User: A single tyrosine stands out in the site on this target, an HTH LytTR-type domain-containing protein from Clostridia. How does an 81-residue minibinder sit against it?

Target: MEIKTRKVNDKPLTIIIEYPILDTKTKKLIKKIEALDFVVSGNSNGKVFQIHISDIYYMEAVERKTFLYTKDEVYMTEKKLYEFEEIFRETGIIRISKSCLINMDMLYSIKQLMNSQLEATLINGEKLIVARTYLKNIKNILKENVRC

Starting binder: QESPAMRGYELESHELRFEDDPVRVILRLRRADGETRVLEIEVPYEEFVRGSRALIMRFFSENGVDPSALQPLEDFLALFQ

This is the structural model for those sequences.
């Protein structure tokens, strides 16, 4: 990958992506770049933070509140899970259960447990249960990444 | 059609890894005497989303594992359909 920059006057920051074939790797890069502008407000220890969507591992709804899990911190927001799912559908934020969304970029593996439950392991080693009815969401994201 | 070396092995567990394209499919097989083997293949996203039967036949052709021994994997992959 080659990165070139030039100064231009009176224009906003522009990213130009040239590619020979729109493959899965290029599609993922474009989506990650698009997500860089997305931040959400979250609370931790009485302070308000701006959290980039690309830093979030997963989101969990507990008692009408939403918790945002990052590498080093957990933040709380009043925004509901469905709001995140709707806004960021194209960025790889997907629903895996009634109470949980994951960032597909953080997904390491899925395996079937002995009780037929499905376990997702994230790149930080955290383990989450995936409801069977939501597995198609993972397929749909993979399908989008192979679109030409 | 089963490889003699793979005779008697049954699927104990399976895992899909999504770090990059391709998907890595990892199988652990166990024989009645306690011997285990770990097999893995890499499957491009395009092939993975098309269906499970081709993946099962690929393990058969590449590793000699009887497709009937991989029924739990085929059932699991069907959940993505």
């Amino acid at each position: 990958m080659e990165i070139k920059t030039r100064k231009v006057n009176d224009k906003p920051l522009t990213i130009i992506i040239e590619y020979p074939i729109l493959d899965t790797k290029t599609k993922k890069l474009i989506k990650k770049i698009e997500a860089l502008d997305f931040v959400v407000s979250g609370n931790s220890n009485g302070k308000v933070f701006q959290i980039h969507i690309s830093d979030i591992y997963y989101m969990e709804a507990v008692e009408r509140k939403t918790f945002l899990y990052t590498k080093d911190e957990v933040y709380m927001t009043e925004k509901k899970l469905y709001e995140f799912e709707e806004i960021f559908r194209e960025t790889g934020i997907i629903r895996i259960s009634k109470s949980c969304l994951i960032n597909m970029d953080m997904l390491y593996s899925i395996k079937q447990l002995m009780n037929s439950q499905l376990e997702a392991t994230l790149i930080n080693g955290e383990k989450l249960i995936v409801a069977r009815t939501y597995l198609k969401n993972i397929k749909n994201i993979l399908k989008e990444n192979v679109r030409c | 059609q089963e490889s003699p070396a793979m005779r008697g092995y049954e699927l104990e567990s399976h895992e899909l890894r999504f770090e990059d394209d391709p998907v890595r499919v990892i199988l652990r097989l166990r024989r009645a005497d306690g011997e285990t083997r770990v097999l893995e293949i890499e499957v491009p996203y395009e092939e993975f989303v098309r269906g499970s039967r081709a993946l099962i036949m690929r393990f058969f052709s590449e590793n000699g594992v009887d497709p009937s021994a991989l029924q739990p994997l085929e059932d699991f992959l069907a959940l993505f359909q």

Reply: That tyrosine, Y108, lies on a target strand that pairs with the binder's first strand. Nearby, the binder's first and third helices meet a target helix bearing L135, I138 and L142. All structures and binding effects here are computed estimates, untested by experiment. Each variant is compared with the working design, the best so far.

User: What do the binder replacements H14Y, L16H and L79W do?

Reply: Together they are computed to be strongly unfavorable. Binder H14 grazes target K111 and Q112, L16 makes a backbone hydrogen bond with target I110, and L79 rests against target R132 and L135. The variant has no reliable bound model, so the cause cannot be located.

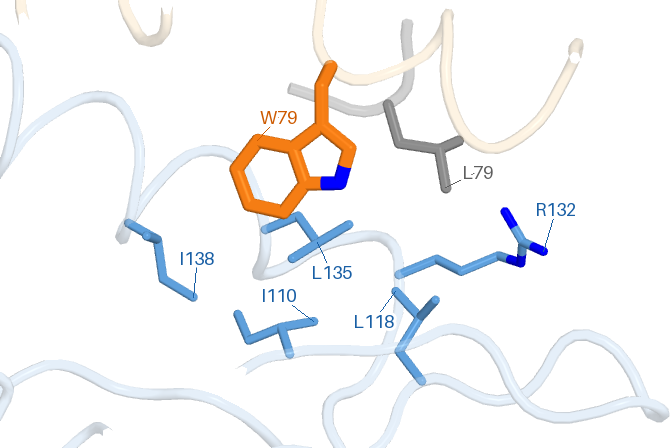
L79W, overlaid on the earlier pose near target R132 and L135, with the old side chain gray, the new one orange and target residues blue. Throughout, dashed lines are the polar contacts of just the one model drawn; a bond that most other predictions lack is treated as absent in the text.

User: What about E15Y, V49W and Q81Y?

Reply: These are expected to hurt. They remove binder E15, which hydrogen-bonds to target S109, and enlarge V49, which fits against target K139, L142 and K143; Q81 only brushes target K139. Three added aromatics may crowd the interface, but the placement is too uncertain to tell.

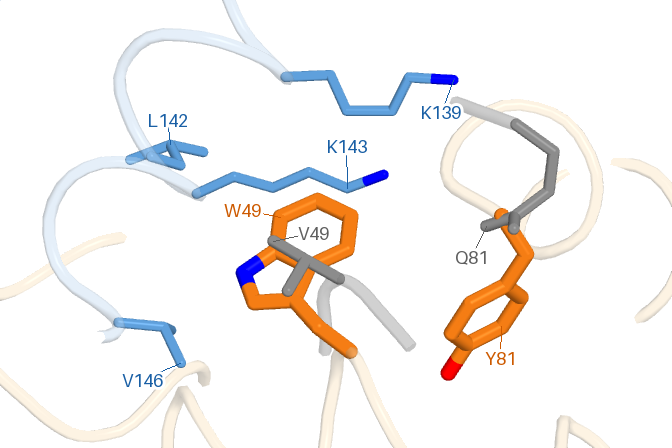
V49W and Q81Y near target K139, L142 and K143.

User: And F80I alone?

Reply: It is predicted to be deleterious. Binder F80, on the third helix, lies against target L135, I138 and K139. The shorter isoleucine may cover less of this patch, though no dependable pose emerges to confirm that.

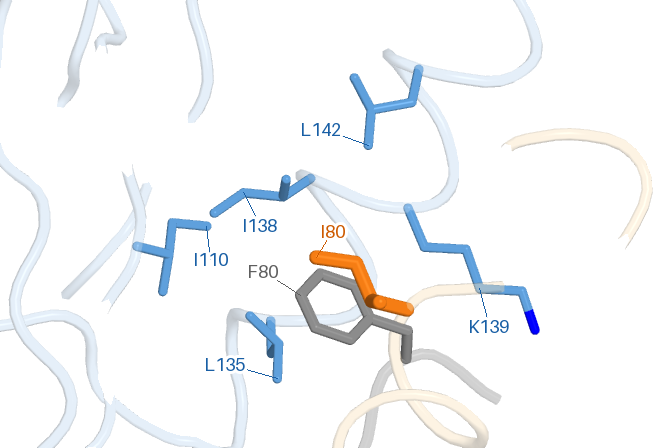
F80I beside target L135, I138 and K139.

User: How do E19D, D21S and E46Q fare?

Reply: They are predicted to be neutral, and are not kept. Binder D19 still touches target Y108, S21 just reaches target C148, and Q46 loosens the contact with target V146. Gains elsewhere, including a hydrogen bond from binder Y45 to the target L142 backbone, may offset some lost packing.

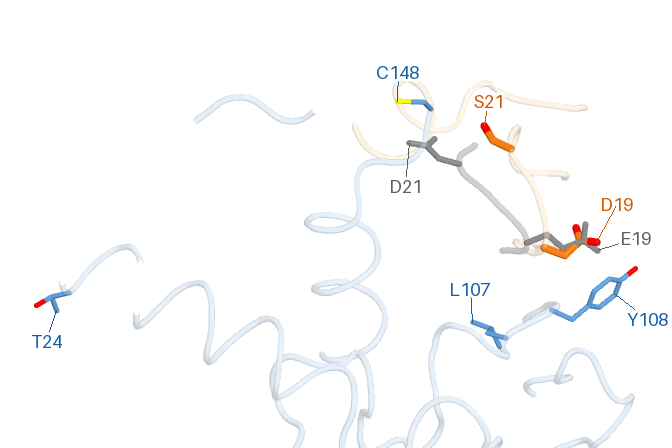
E19D and D21S with target Y108 and C148.

User: What happens with E15W, E46Y and F80M?

Reply: This set is expected to hurt badly. It alters the binder's contacts with target S109, V146 and L135 at once, across a strand and two helices. With no trustworthy pose, the loss cannot be pinned on one replacement.

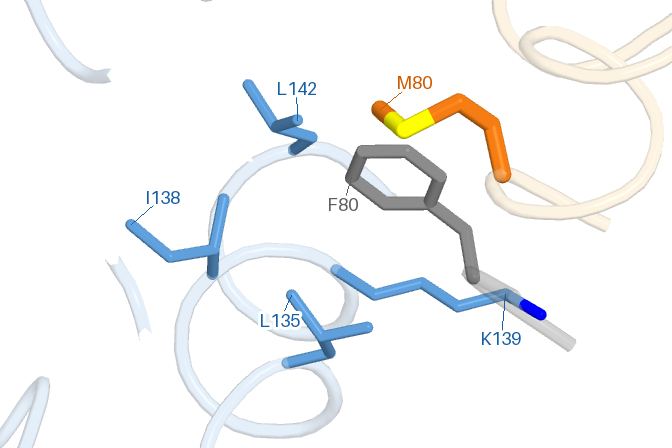
F80M near target L135, I138 and K139.

User: And E19I, D21R and F48M?

Reply: The predicted effect is neutral, so the working design stays. Binder I19 touches target Y108 as glutamate does, suggesting that position needs no charge. Binder R21 gains a hydrogen bond to the target N145 backbone, while M48 gives up the phenylalanine's contact with target L142.

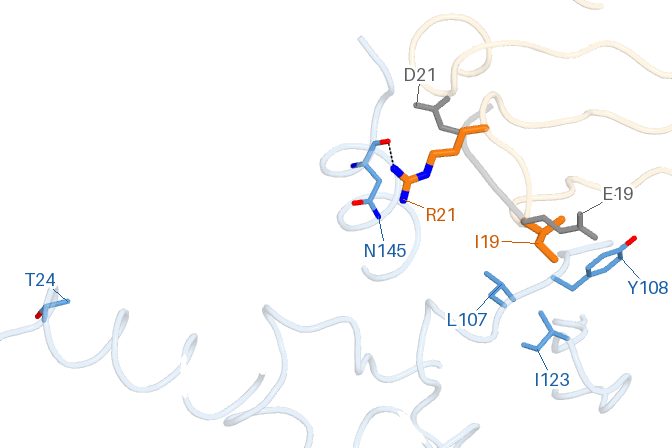
D21R and E19I with target N145 and Y108.

User: What follows from F18T, V49D and F80Y?

Reply: A strongly unfavorable result is computed, with no credible placement. Binder F18 reaches from the first strand into a hydrophobic cluster of target M104, L107, I110, I138 and L142. Threonine probably underfills it, while D49 and Y80 bring polar groups to other largely nonpolar contacts.

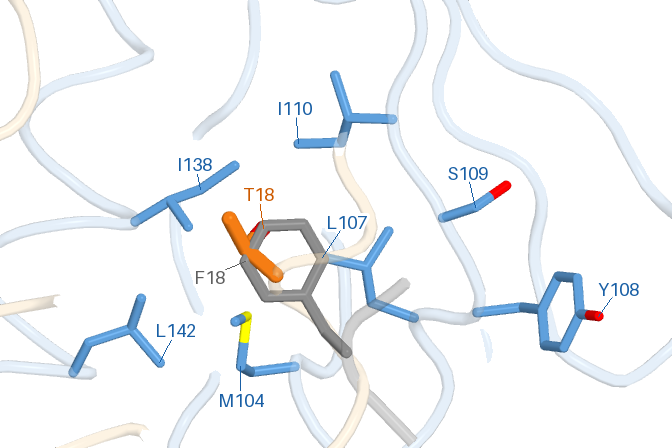
F18T overlaid on the earlier pose, among target L107, I110 and L142.

User: How about F18Q, E46F and L79I?

Reply: They are predicted to be highly deleterious, and the bound position is unresolved. A polar amide plausibly suits the cluster around binder F18 poorly, but the replacements facing target V146 and L135 could also contribute.

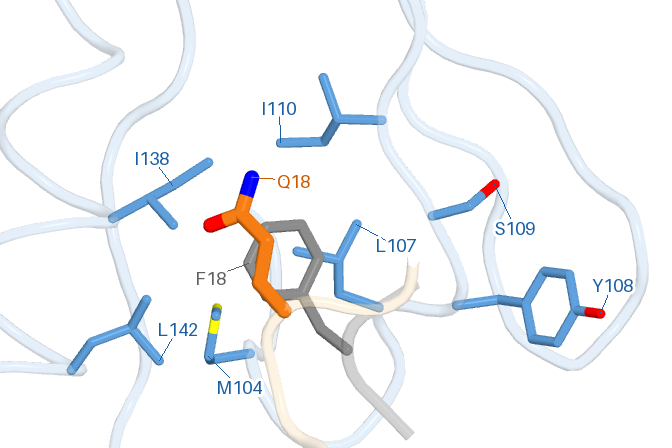
F18Q placed on the earlier pose, beside target L107, I110 and I138.

User: And R17E, E46R and L79W?

Reply: The combination is computed to be unfavorable. It removes binder R17, which lies along target Y108 and hydrogen-bonds to it, reverses the charge beside target V146 and adds bulk near target R132. No convincing complex is available to separate these effects.

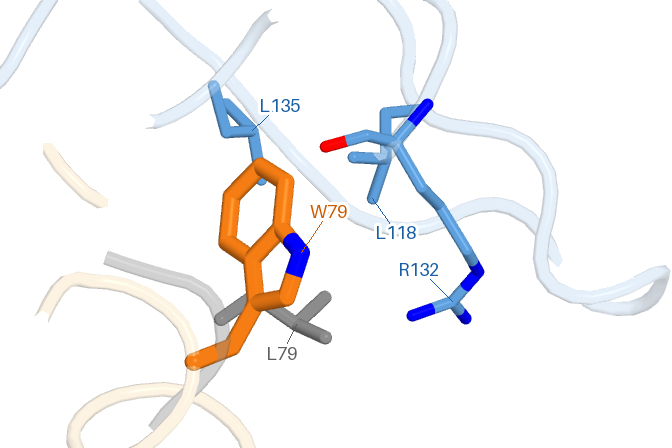
L79W superimposed on the earlier pose, near target R132 and L135.

User: What do E15M, F18S and P72L give?

Reply: They are expected to hurt severely, again leaving the pose uncertain. Binder P72 has no steady target contact, so likelier causes are the lost hydrogen bond to target S109 and a serine too small for the hydrophobic cluster.

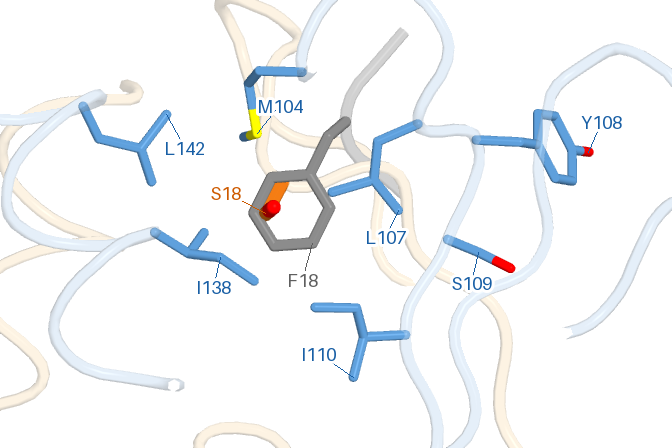
F18S set on the earlier pose, facing target L107, I110 and L142.

User: What about L16K by itself?

Reply: It is computed to be very unfavorable, with no reliable pose. Binder L16 meets target I110 through its backbone, which lysine could also do, so the contacts don't explain this. Perhaps the leucine side chain helps hold the binder's strand in place.

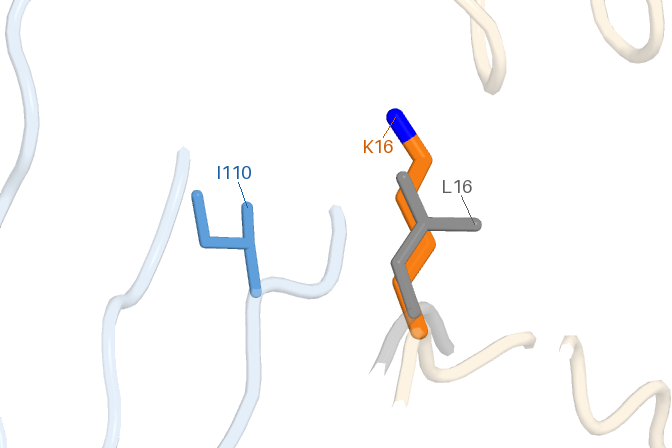
L16K overlaid on the earlier pose, next to target I110.

User: And H14M?

Reply: This replacement is predicted to be highly beneficial and enters the working design. Where histidine only grazes the target, binder M14 packs against target Q112 and forms a backbone hydrogen bond with it. Binder E12 now pairs with the target M114 backbone, and L11 and S13 gain contacts. The longer strand pairing seems to outweigh some packing lost elsewhere.

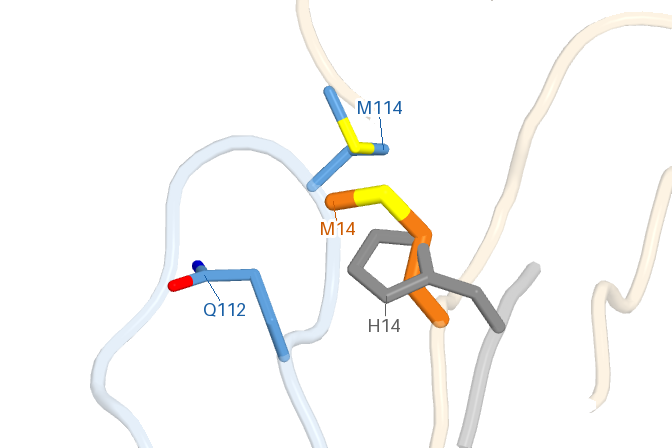
H14M with target Q112 and M114.

User: On that background, what does E15L do?

Reply: It is expected to hurt greatly. Leucine still touches target S109 and K111, but cannot hydrogen-bond to the serine or complement the lysine's charge. Packing alone appears insufficient here.

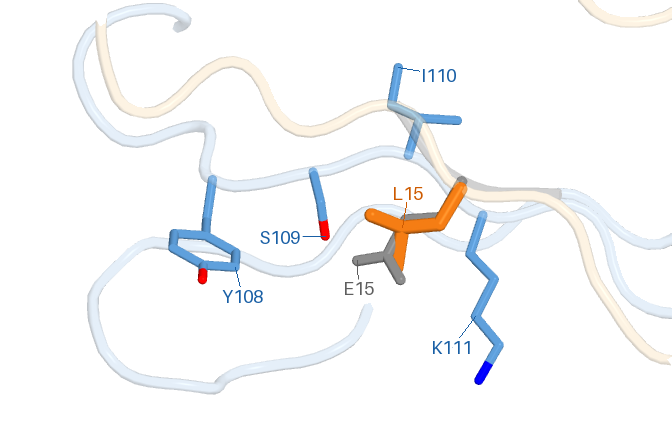
E15L beside target S109 and K111.

User: How do E12Q, L79E and F80I compare?

Reply: They are computed to be favorable, and all three carry forward. Binder E79 forms a salt bridge with target R132 while still touching L135, and Q12 keeps the backbone bond to target M114. Binder I80 retains only target L135, losing I110, I138 and L142. Since F80I alone is predicted to hurt the starting design, the salt bridge is a plausible source of the gain, though it is not isolated.

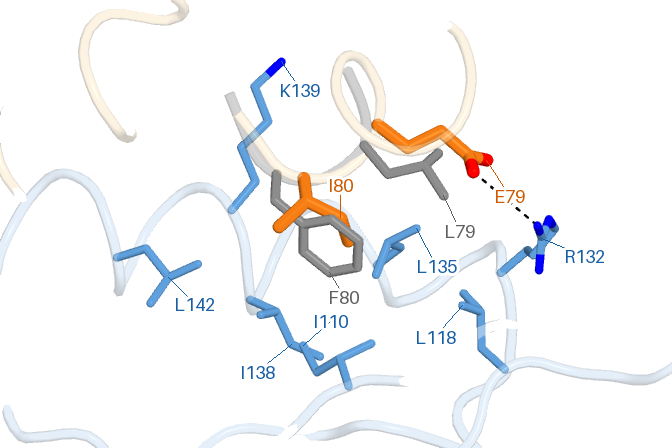
F80I and L79E with target R132, L135 and I138.

User: What about L11Y, P72A and Q81M?

Reply: The prediction is deleterious. Binder Y11 keeps target M114, adds L113 and hydrogen-bonds to the Q112 backbone, while binder A72 and M81 make only glancing contacts, like the residues they replace. These contacts don't account for the decline.

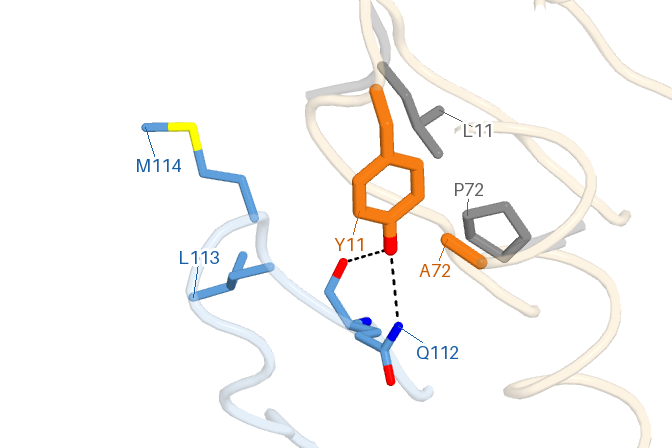
L11Y and P72A near target Q112, L113 and M114.

User: And M14N, E15A and F18I?

Reply: These are computed to be strongly unfavorable, and no dependable pose remains. All three lie on the binder's pairing strand, replacing the methionine against target Q112, the hydrogen bond to target S109 and the ring against target L107, I110 and L142. Any of those losses could matter.

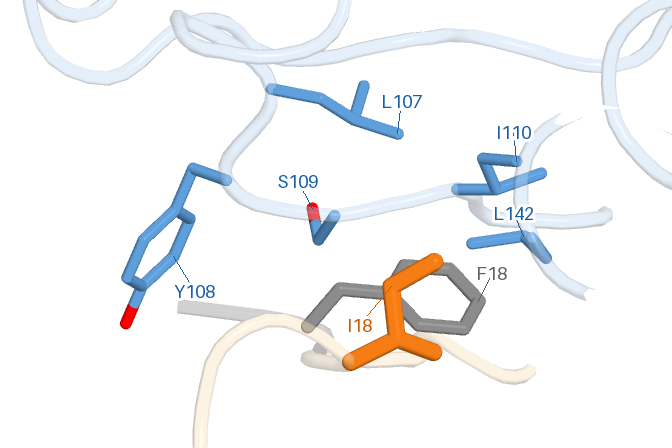
F18I laid over the earlier pose, near target L107, I110 and L142.

User: What does E15R do?

Reply: It is predicted to be highly deleterious. Binder R15 keeps the hydrogen bond to target S109, but puts positive charge close to target K111 and K127. Taken with E15L, this suggests that glutamate's negative charge matters as well as its hydrogen bond.

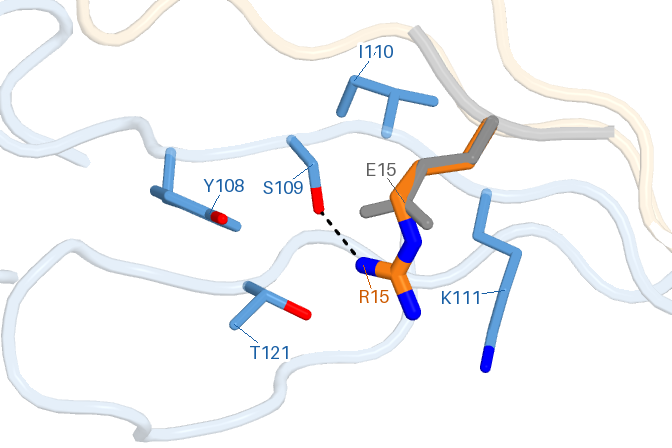
E15R beside target S109 and K111.

User: And S13A, P22I and S52E?

Reply: They are expected to help, and join the working design. Binder A13 keeps target L113 but loses K111, and positions 22 and 52 have no steady target contact before or after. Binder Q81 regains a backbone hydrogen bond to target K143. The benefit may be indirect, as the replaced residues' contacts don't explain it.

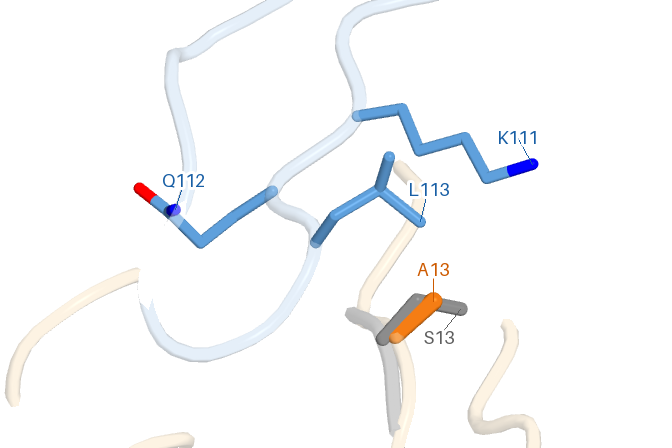
S13A near target K111 and L113.

User: Which design is best overall?

Reply: The one carrying E12Q, S13A, H14M, P22I, S52E, L79E and F80I. It is predicted to bind far better than the start, with a confidently modeled interface.

Its sequence: QESPAMRGYELQAMELRFEDDIVRVILRLRRADGETRVLEIEVPYEEFVRGERALIMRFFSENGVDPSALQPLEDFLAEIQ

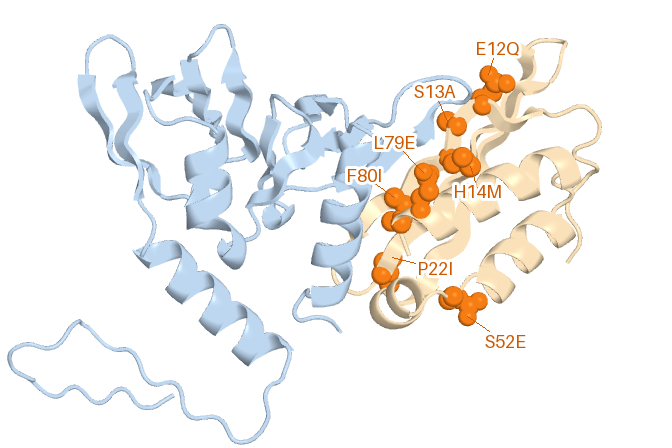
The final complex, with the target pale blue, the binder pale orange and side chains that differ from the start as orange spheres.

User: So what does this target want from a binder?

Reply: The predictions favor a long strand pairing, with binder positions 12, 14, 16 and 18 hydrogen-bonded to the backbone of target M114, Q112, I110 and Y108. Single replacements support methionine at 14, glutamate at 15 and leucine at 16. A large hydrophobic ring at 18 also appears important, although it only changes alongside other replacements.

On the binder's helices, the favored design sets Y45 and V49 against target L142, a nonpolar residue at 80 against target L135, and an acid at 79 beside target R132. Binder positions 19 and 21 seem tolerant. The predictions argue against leucine or positive charge at 15, lysine at 16 and, less certainly, smaller or polar side chains at 18.